The target is gamma-glutamylcyclotransferase from Cyanophyceae.

Target sequence: MRVFVYGTLKPGERFHQSYCADRLTSAQPAIARGQLFHLSLCGYPAMIVGDRQVRGFLLSFTEPSILSNLDWLEDYDPNSSPELNDYNRQEIEVFDTDGNSLGQAWAYIMNPERVRANGGIDLIDGWWEGNKY

Starting nanobody, numbered sequentially along its chain: EVQLVESGGGLVQPGGSLRLSCVGSGRTDDIAVMGWYRQAPGQEPEFLARIRVKGRIIYADSVKGRFTISRDLAKSTVYLQMDYLKPEDTAVYYCNAQLADRDTQAWGQGTQVTVSS

Predicted complex (target, then binder):
Amino acid sequence: MRVFVYGTLKPGERFHQSYCADRLTSAQPAIARGQLFHLSLCGYPAMIVGDRQVRGFLLSFTEPSILSNLDWLEDYDPNSSPELNDYNRQEIEVFDTDGNSLGQAWAYIMNPERVRANGGIDLIDGWWEGNKY
Amino acid sequence: EVQLVESGGGLVQPGGSLRLSCVGSGRTDDIAVMGWYRQAPGQEPEFLARIRVKGRIIYADSVKGRFTISRDLAKSTVYLQMDYLKPEDTAVYYCNAQLADRDTQAWGQGTQVTVSS
């Protein structure tokens, strides 16, 4: 089970230890296509679909059940209309820092309308740090 | 190993306001949801409001429009602003946290709110 993380789940960020660290088999720097924002009204980031670079980590886990815990954290309901979720989980292609494909991984993606509604600030370099905010 | 401490309770006149605070300590990175309940003597606990760490807020219908939950993630603190208080709001108010495993909860000691008429 592989998840691309760009925010609070990254190694060293608020929720990594509680949700990831004990189940983690590997973590490596990775890049995905998209756009990254800091949600000024919320205090955490969001990624939207796009063609720029979002920098983060590819996390690998032994158990598929990790997605249930992450879905709960992100308030994602796979049985609900995507418009009712803040984030929606989808598979995306991820790349290493040299640009080689690492294959598909799960990621949590926000609708652009919700990014605007939550005061999204564009992170042009595609990198979020919780301690800056 | 999460501890919660409420403060801000007290005696207030009908129509008045109070702001409760709940400070978390210990392994606060384990907290996924924080919320408020109240219990009057001889009654079951009543849910009032909760806030998920990722933003979604839920209120009980009985307090919508009068109570406002908010948070300070950096301080692991949640607040309950209570406006237009009524005698029926008299109760012990408890802070609650639901942890990342989804089954474990932490409770504060409670703070008394008395609305005298």
């Amino acid at each position: 089970m592989r998840v691309f993380v760009y925010g609070t789940l990254k190694p060293g960020e608020r929720f990594h230890q509680s949700y990831c660290a004990d189940r983690l088999t590997s973590a490596q720097p990775a890049i995905a296509r998209g756009q990254l924002f800091h949600l000024s009204l919320c205090g955490y980031p969001a990624m939207i679909v796009g063609d720029r670079q979002v920098r983060g980590f590819l996390l690998s886990f032994t158990e598929p059940s990790i997605l249930s815990n992450l879905d709960w954290l992100e308030d994602y309901d796979p049985n609900s209309s995507p418009e009712l979720n803040d984030y929606n989980r989808q598979e995306i292609e991820v790349f290493d820092t040299d640009g080689n494909s690492l294959g598909q991984a799960w990621a949590y993606i926000m609708n652009p309308e919700r990014v605007r509604a939550n005061g999204g600030i564009d992170l042009i370099d595609g990198w979020w740090e919780g301690n800056k905010y | 190993e999460v501890q919660l401490v409420e403060s801000g309770g007290g005696l207030v006149q009908p129509g008045g306001s109070l702001r409760l605070s709940c400070v978390g300590s210990g392994r606060t990175d384990d907290i996924a949801v924080m919320g408020w309940y109240r219990q009057a003597p001889g009654q079951e606990p009543e849910f009032l409001a909760r806030i998920r760490v990722k933003g979604r807020i839920i209120y009980a219908d009985s307090v919508k429009g009068r109570f406002t939950i908010s948070r300070d993630l950096a301080k692991s603190t949640v607040y309950l602003q209570m406006d237009y208080l009524k005698p029926e709001d008299t109760a012990v108010y408890y802070c609650n946290a639901q942890l990342a495993d989804r089954d474990t909860q932490a409770w504060g000691q409670g703070t008394q709110v008395t609305v005298s008429s």

All structures and binding effects described here are computed predictions, not measurements.

The first design puts glycine in place of Lys54 in the binder's CDR2 loop. The lysine hydrogen-bonds to target Thr8, lies against Tyr44 and Glu74, and forms a salt bridge with Glu74, while its backbone bonds to Tyr44. The thing to know about this edit is that it weakens the predicted interaction. No reliable pose emerges, but losing the charge pair and the long side chain is a likely cause. The starting nanobody remains the reference, the best design so far and the base for further edits.

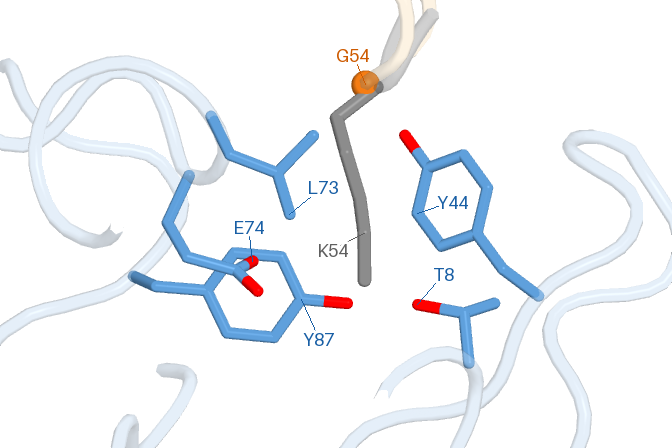
Glycine in place of Lys54, laid onto the earlier pose near target Thr8, Tyr44 and Glu74, with the old side chain gray, the new residue orange and the target's residues blue. Throughout, dashed lines are the polar contacts of just the one model drawn; a bond that most other predictions lack is treated as absent in the text.

Next comes isoleucine in place of Gln98, a CDR3 residue resting against target Trp72. With this edit included, the binder is expected to outbind the reference. Isoleucine only grazes Trp72, so the contacts do not explain the gain, though a nonpolar neighbor may suit the indole ring. The edit is carried forward.

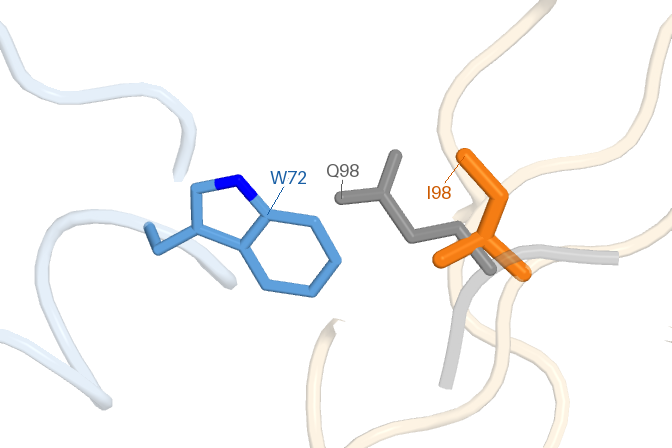
Isoleucine in place of Gln98, beside target Trp72.

Also in CDR3, threonine goes in place of Arg102, which hydrogen-bonds to target Ser68 and Asn69 and leans on Trp72. Scoring this edit suggests poorer predicted binding. The variant cannot be placed with confidence; threonine is plausibly too short to reach the arginine's partners. Arg102 stays.

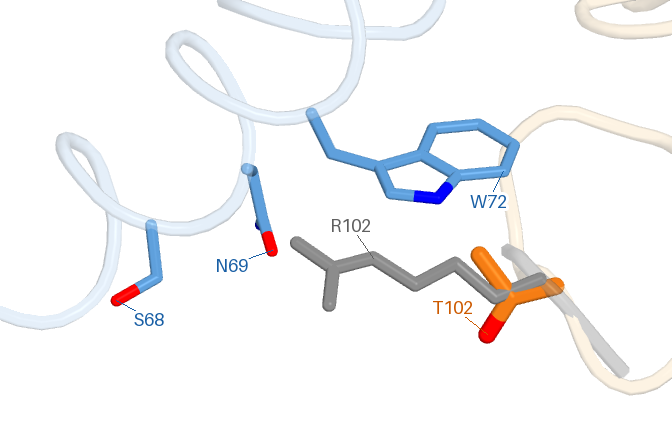
Threonine in place of Arg102, with target Ser68, Asn69 and Trp72.

The next design has serine in place of Asp29 in CDR1 and threonine in place of Arg52 in CDR2. Asp29 forms a salt bridge with target Arg14. Arg52 forms one with target Asp75, lies against Trp72 and hydrogen-bonds to that tryptophan's backbone. Under these edits, predicted affinity goes down sharply. The pose is uncertain, and removing charge pairs from both loops may be responsible, though their shares cannot be separated. Neither edit is kept.

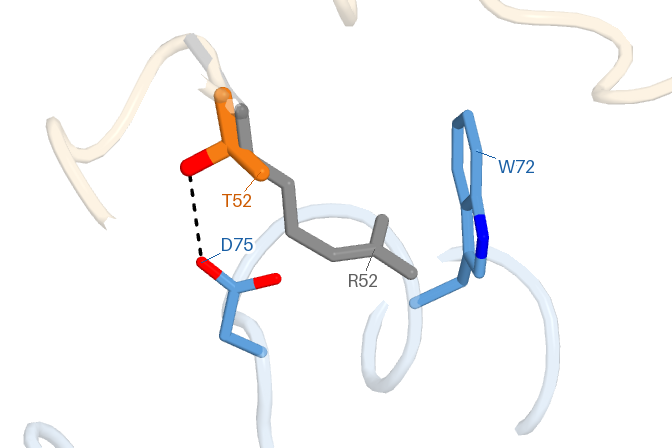
Threonine in place of Arg52, with target Trp72 and Asp75.

Now take asparagine in place of Ala32 in CDR1, with glycine in place of Leu99 in CDR3. The alanine sits against target Trp72, which the leucine only brushes. On this prediction, the pair would make binding stronger. Asn32 keeps the contact with target Trp72, hydrogen-bonds to its backbone and reaches Leu73, while Gly99 lightly touches target Tyr19 and Trp72. Nearby, binder Asp30 trades its hydrogen bond to target Ser18 for close contact and bonds through its backbone to Tyr19, and binder Ala100 also meets Ser18. The asparagine's amide may anchor the loop while glycine makes room, but neither is tested alone. Both enter the reference.

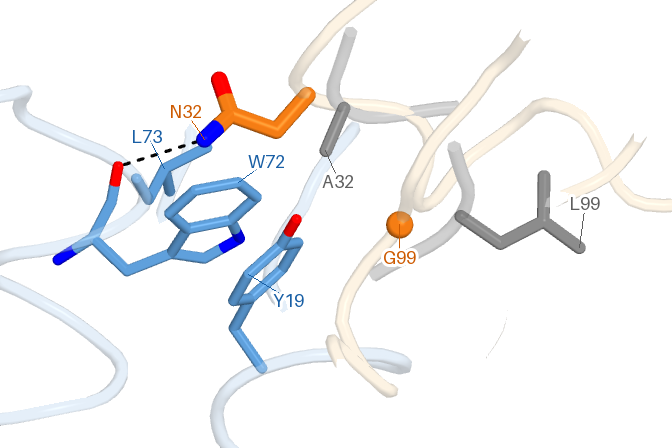
Asparagine in place of Ala32 and glycine in place of Leu99, with target Tyr19, Trp72 and Leu73.

Leucine in place of Asn32 then comes with lysine in place of Arg56 in CDR2. Asn32 holds target Trp72 and Leu73; Arg56 has a salt bridge and a backbone hydrogen bond to target Asp75, and bonds to the backbone of Leu84. The thing to know about this pair is that it greatly weakens the modelled interaction. There is no dependable pose to inspect. Leucine's side chain cannot make the asparagine's hydrogen bond, which may matter, although the lysine could contribute. The reference is unchanged.

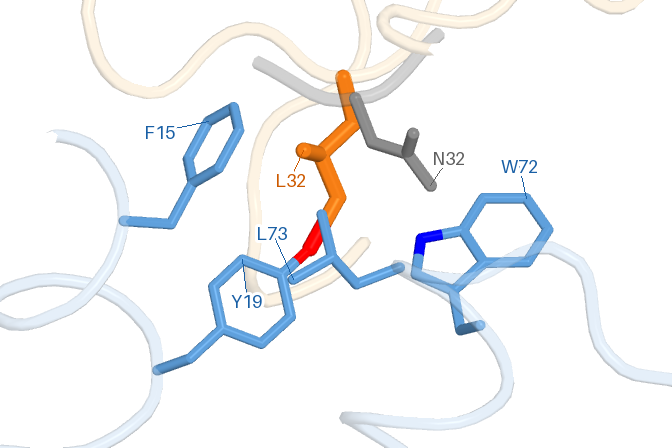
Leucine in place of Asn32, among target Phe15, Tyr19, Trp72 and Leu73.

Another design changes CDR1 neighbors, with leucine in place of Ile31 and threonine in place of Asn32. Ile31 just skims target Phe15, while Asn32 bonds to the backbone of target Trp72. As long as these edits are included, the binder is expected to underperform the reference. Leu31 finds no lasting contact. Thr32 hydrogen-bonds to target Tyr19 and Trp72 but misses the tryptophan's backbone, and binder Asp30 and Arg56 lose their own backbone bonds to the target. New hydrogen bonds apparently need not repay the ones they displace. Both edits are dropped.

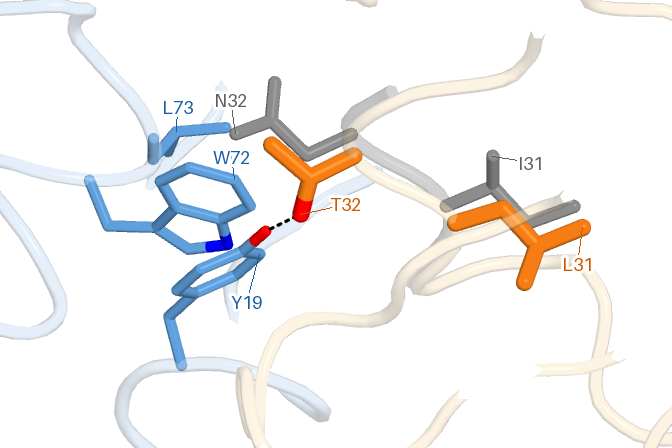
Threonine in place of Asn32 and leucine in place of Ile31, with target Tyr19, Trp72 and Leu73.

The same positions now take lysine in place of Ile31, at the edge of target Phe15, and tyrosine in place of Asn32, against target Trp72 and Leu73. Scoring the pair suggests poorer computed binding. The binder shifts, with Lys31 glancing off target Ser18, Tyr19 and Trp72, and Tyr32 hardly meeting Trp72. Other binder residues gain contact with target Phe15 and Leu73, but Lys54 loses its bond to target Thr8 and its close fit against Glu74, and Arg56 its backbone bond to target Asp75. The ring may be too bulky for the original arrangement. The reference stands.

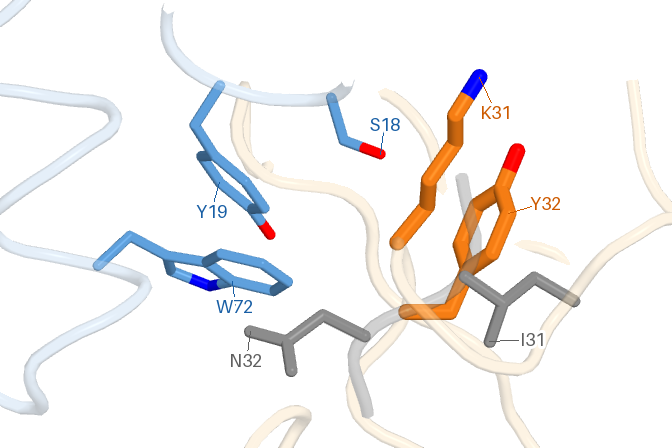
Tyrosine in place of Asn32 and lysine in place of Ile31, with the old binder laid onto the new pose near target Ser18, Tyr19 and Trp72.

Valine in place of Asn32 is next paired with tyrosine in place of Arg52. Both original residues bond to the backbone of target Trp72, and the arginine also pairs with Asp75. Under these edits, modelled affinity falls steeply. No trustworthy pose results, but the chemistry offers a possible reason: valine has no polar side-chain group and tyrosine no positive charge. Neither is retained.

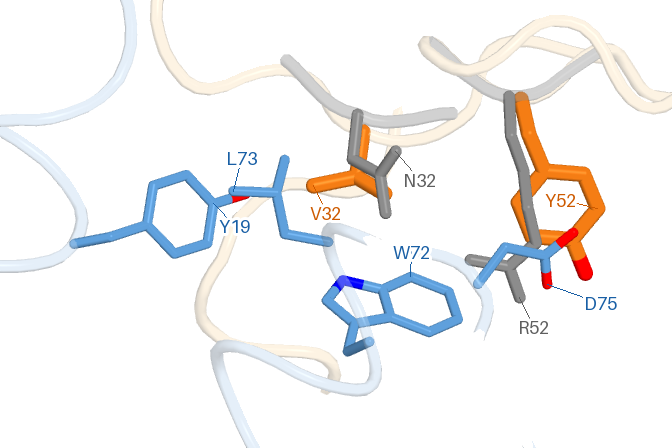
Valine in place of Asn32 and tyrosine in place of Arg52, with target Tyr19, Trp72, Leu73 and Asp75.

The following design combines lysine in place of Arg56 with isoleucine in place of Ala100 in CDR3. Arg56 engages target Asp75 and Leu84, and Ala100 rests on target Ser18 and Tyr19. On this prediction, the combination would bind more strongly. Ile100 keeps the alanine's partners and extends to target Asn69, whereas Lys56 retains only faint contact with the arginine's. Binder Asp29 and Asp30 gain hydrogen bonds to target Ser18, though Asp30 gives up its snug fit there and its bond to Tyr19, and binder Asn32 leaves target Leu73. The larger nonpolar side chain may fill space between helical parts of the target, outweighing the lost salt bridge, but its effect is not isolated. Both edits join the reference.

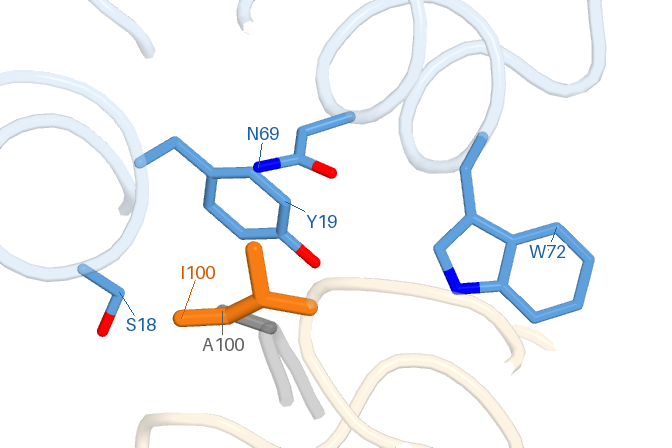
Isoleucine in place of Ala100, with target Ser18, Tyr19, Asn69 and Trp72.

Tryptophan in place of Asn32 now accompanies glycine's neighbor changing too, with glutamine in place of Ile98. Both outgoing residues lie against target Trp72, and the asparagine bonds to its backbone. The thing to know here is that the predicted interaction becomes much weaker. The binder's placement is unresolved. Restoring glutamine undoes an earlier gain, and tryptophan may crowd the site while giving up the amide's bond. Neither edit goes forward.

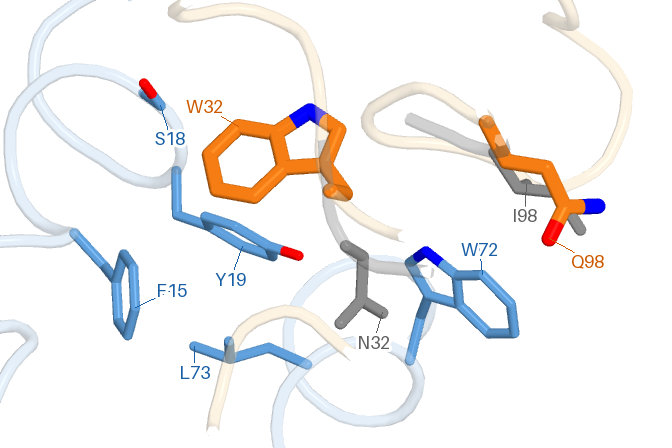
Tryptophan in place of Asn32 and glutamine in place of Ile98, near target Phe15, Tyr19, Trp72 and Leu73.

In CDR2, lysine goes in place of Arg52 and leucine in place of Val53. The arginine holds target Trp72 and Asp75, and the valine touches Phe15. With these edits included, the binder is predicted to fall far short of the reference. Lys52 preserves the salt bridge and the bond to the target backbone but no longer lies against Trp72. Leu53 touches target Phe15 and Leu73, and binder Asp30 loses its bond to target Ser18. Arginine's flat guanidinium group may offer something beyond charge, although such modest contact changes do not fully explain so large a drop. Arg52 and Val53 remain.

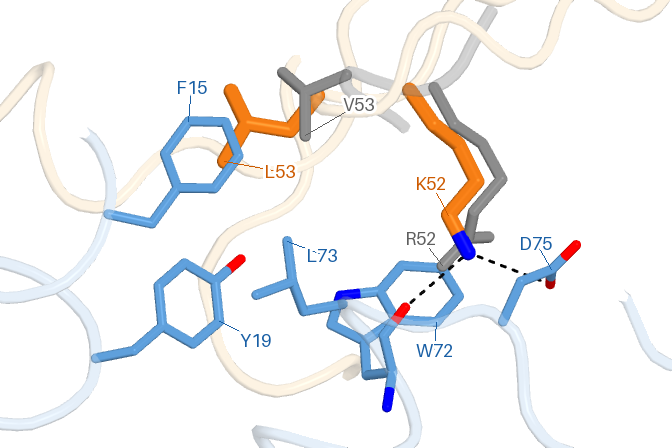
Lysine in place of Arg52 and leucine in place of Val53, with target Phe15, Trp72, Leu73 and Asp75.

In CDR3, proline in place of Ile100 comes with leucine in place of Arg102. Ile100 spans target Ser18, Tyr19 and Asn69, and Arg102 now simply rests on target Trp72. Scoring these edits suggests much poorer predicted binding. Without a credible pose, one can only infer that proline may distort the loop, or that leucine lacks the arginine's reach and polarity. Both are set aside.

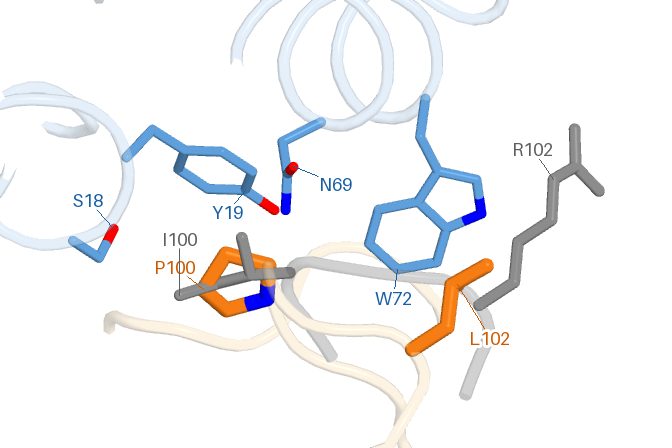
Proline in place of Ile100 and leucine in place of Arg102, with target Ser18, Tyr19, Asn69 and Trp72.

Another design uses methionine in place of Arg52, the partner of target Trp72 and Asp75, and tyrosine in place of Ile100, which meets target Ser18, Tyr19 and Asn69. Under this pair, computed affinity drops a long way. No pose is well supported. Methionine cannot form the salt bridge and tyrosine may overfill the isoleucine's space, so either could be responsible. The reference keeps its residues.

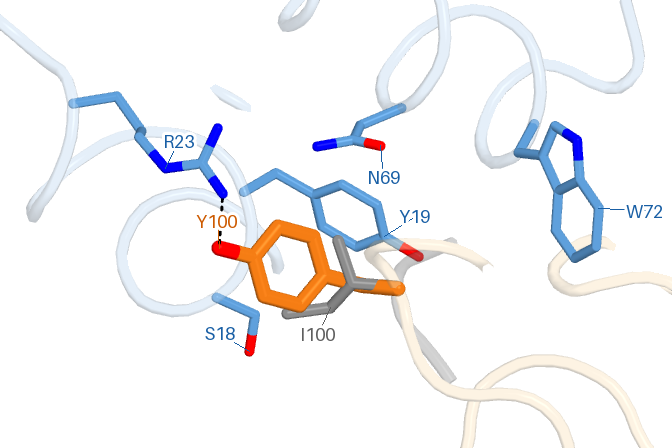
Tyrosine in place of Ile100, with target Ser18, Tyr19, Arg23, Asn69 and Trp72.

Tryptophan then goes in place of both Asn32 and Arg102. Each original residue contacts target Trp72, with the asparagine also bonding to its backbone. On this prediction, the edits would make binding far weaker. The complex cannot be modelled reliably; the added rings probably demand too much room and sacrifice the amide's bond. Neither is adopted.

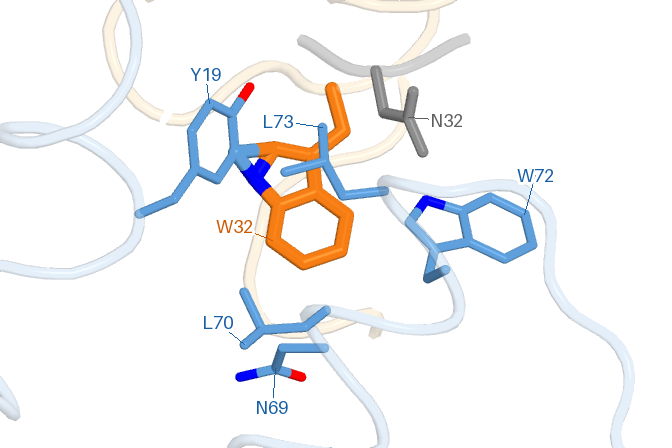
Tryptophan in place of Asn32, near target Tyr19, Asn69, Leu70, Trp72 and Leu73.

The best design overall carries Asn32, Lys56, Ile98, Gly99 and Ile100. It is predicted to bind far better than the starting nanobody, with moderate confidence in its interface.

Final sequence: EVQLVESGGGLVQPGGSLRLSCVGSGRTDDINVMGWYRQAPGQEPEFLARIRVKGKIIYADSVKGRFTISRDLAKSTVYLQMDYLKPEDTAVYYCNAIGIDRDTQAWGQGTQVTVSS

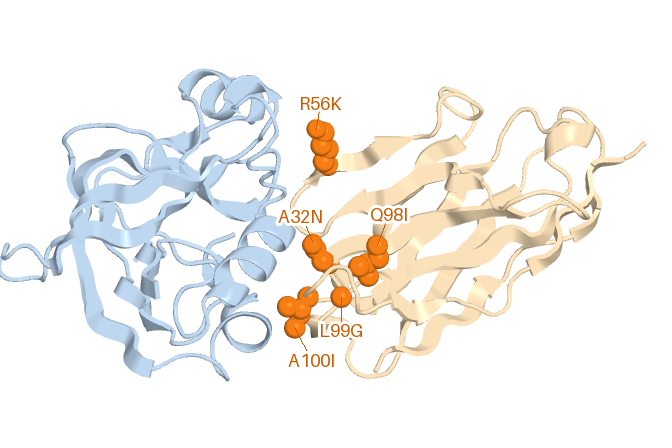
The whole final complex, with the target pale blue, the binder pale orange and the side chains that differ from the start as orange spheres.

The predictions favor a binder that surrounds target Trp72, here with Asn32, Val33, Arg52, Ile98 and Arg102, plus a hydrogen bond from the backbone of Gly99. They favor a compact amide at binder position 32 and arginine at 52, both bonding to that tryptophan's backbone, and positive charges at 52 and 54 to meet target Asp75 and Glu74. Branched nonpolar side chains appear to suit positions 98 and 100, while binder Val53 covers target Phe15 and binder Asp29 and Asp30 bond to target Ser18. The salt bridge from position 56 seems dispensable, at least alongside Ile100.

Single edits argue against glycine at 54, threonine at 102 and glutamine at 98. Paired edits argue, less directly, against replacing Asn32 or Arg52, even with lysine at 52, against proline at 100, and against large aromatic rings at 32, 100 or 102.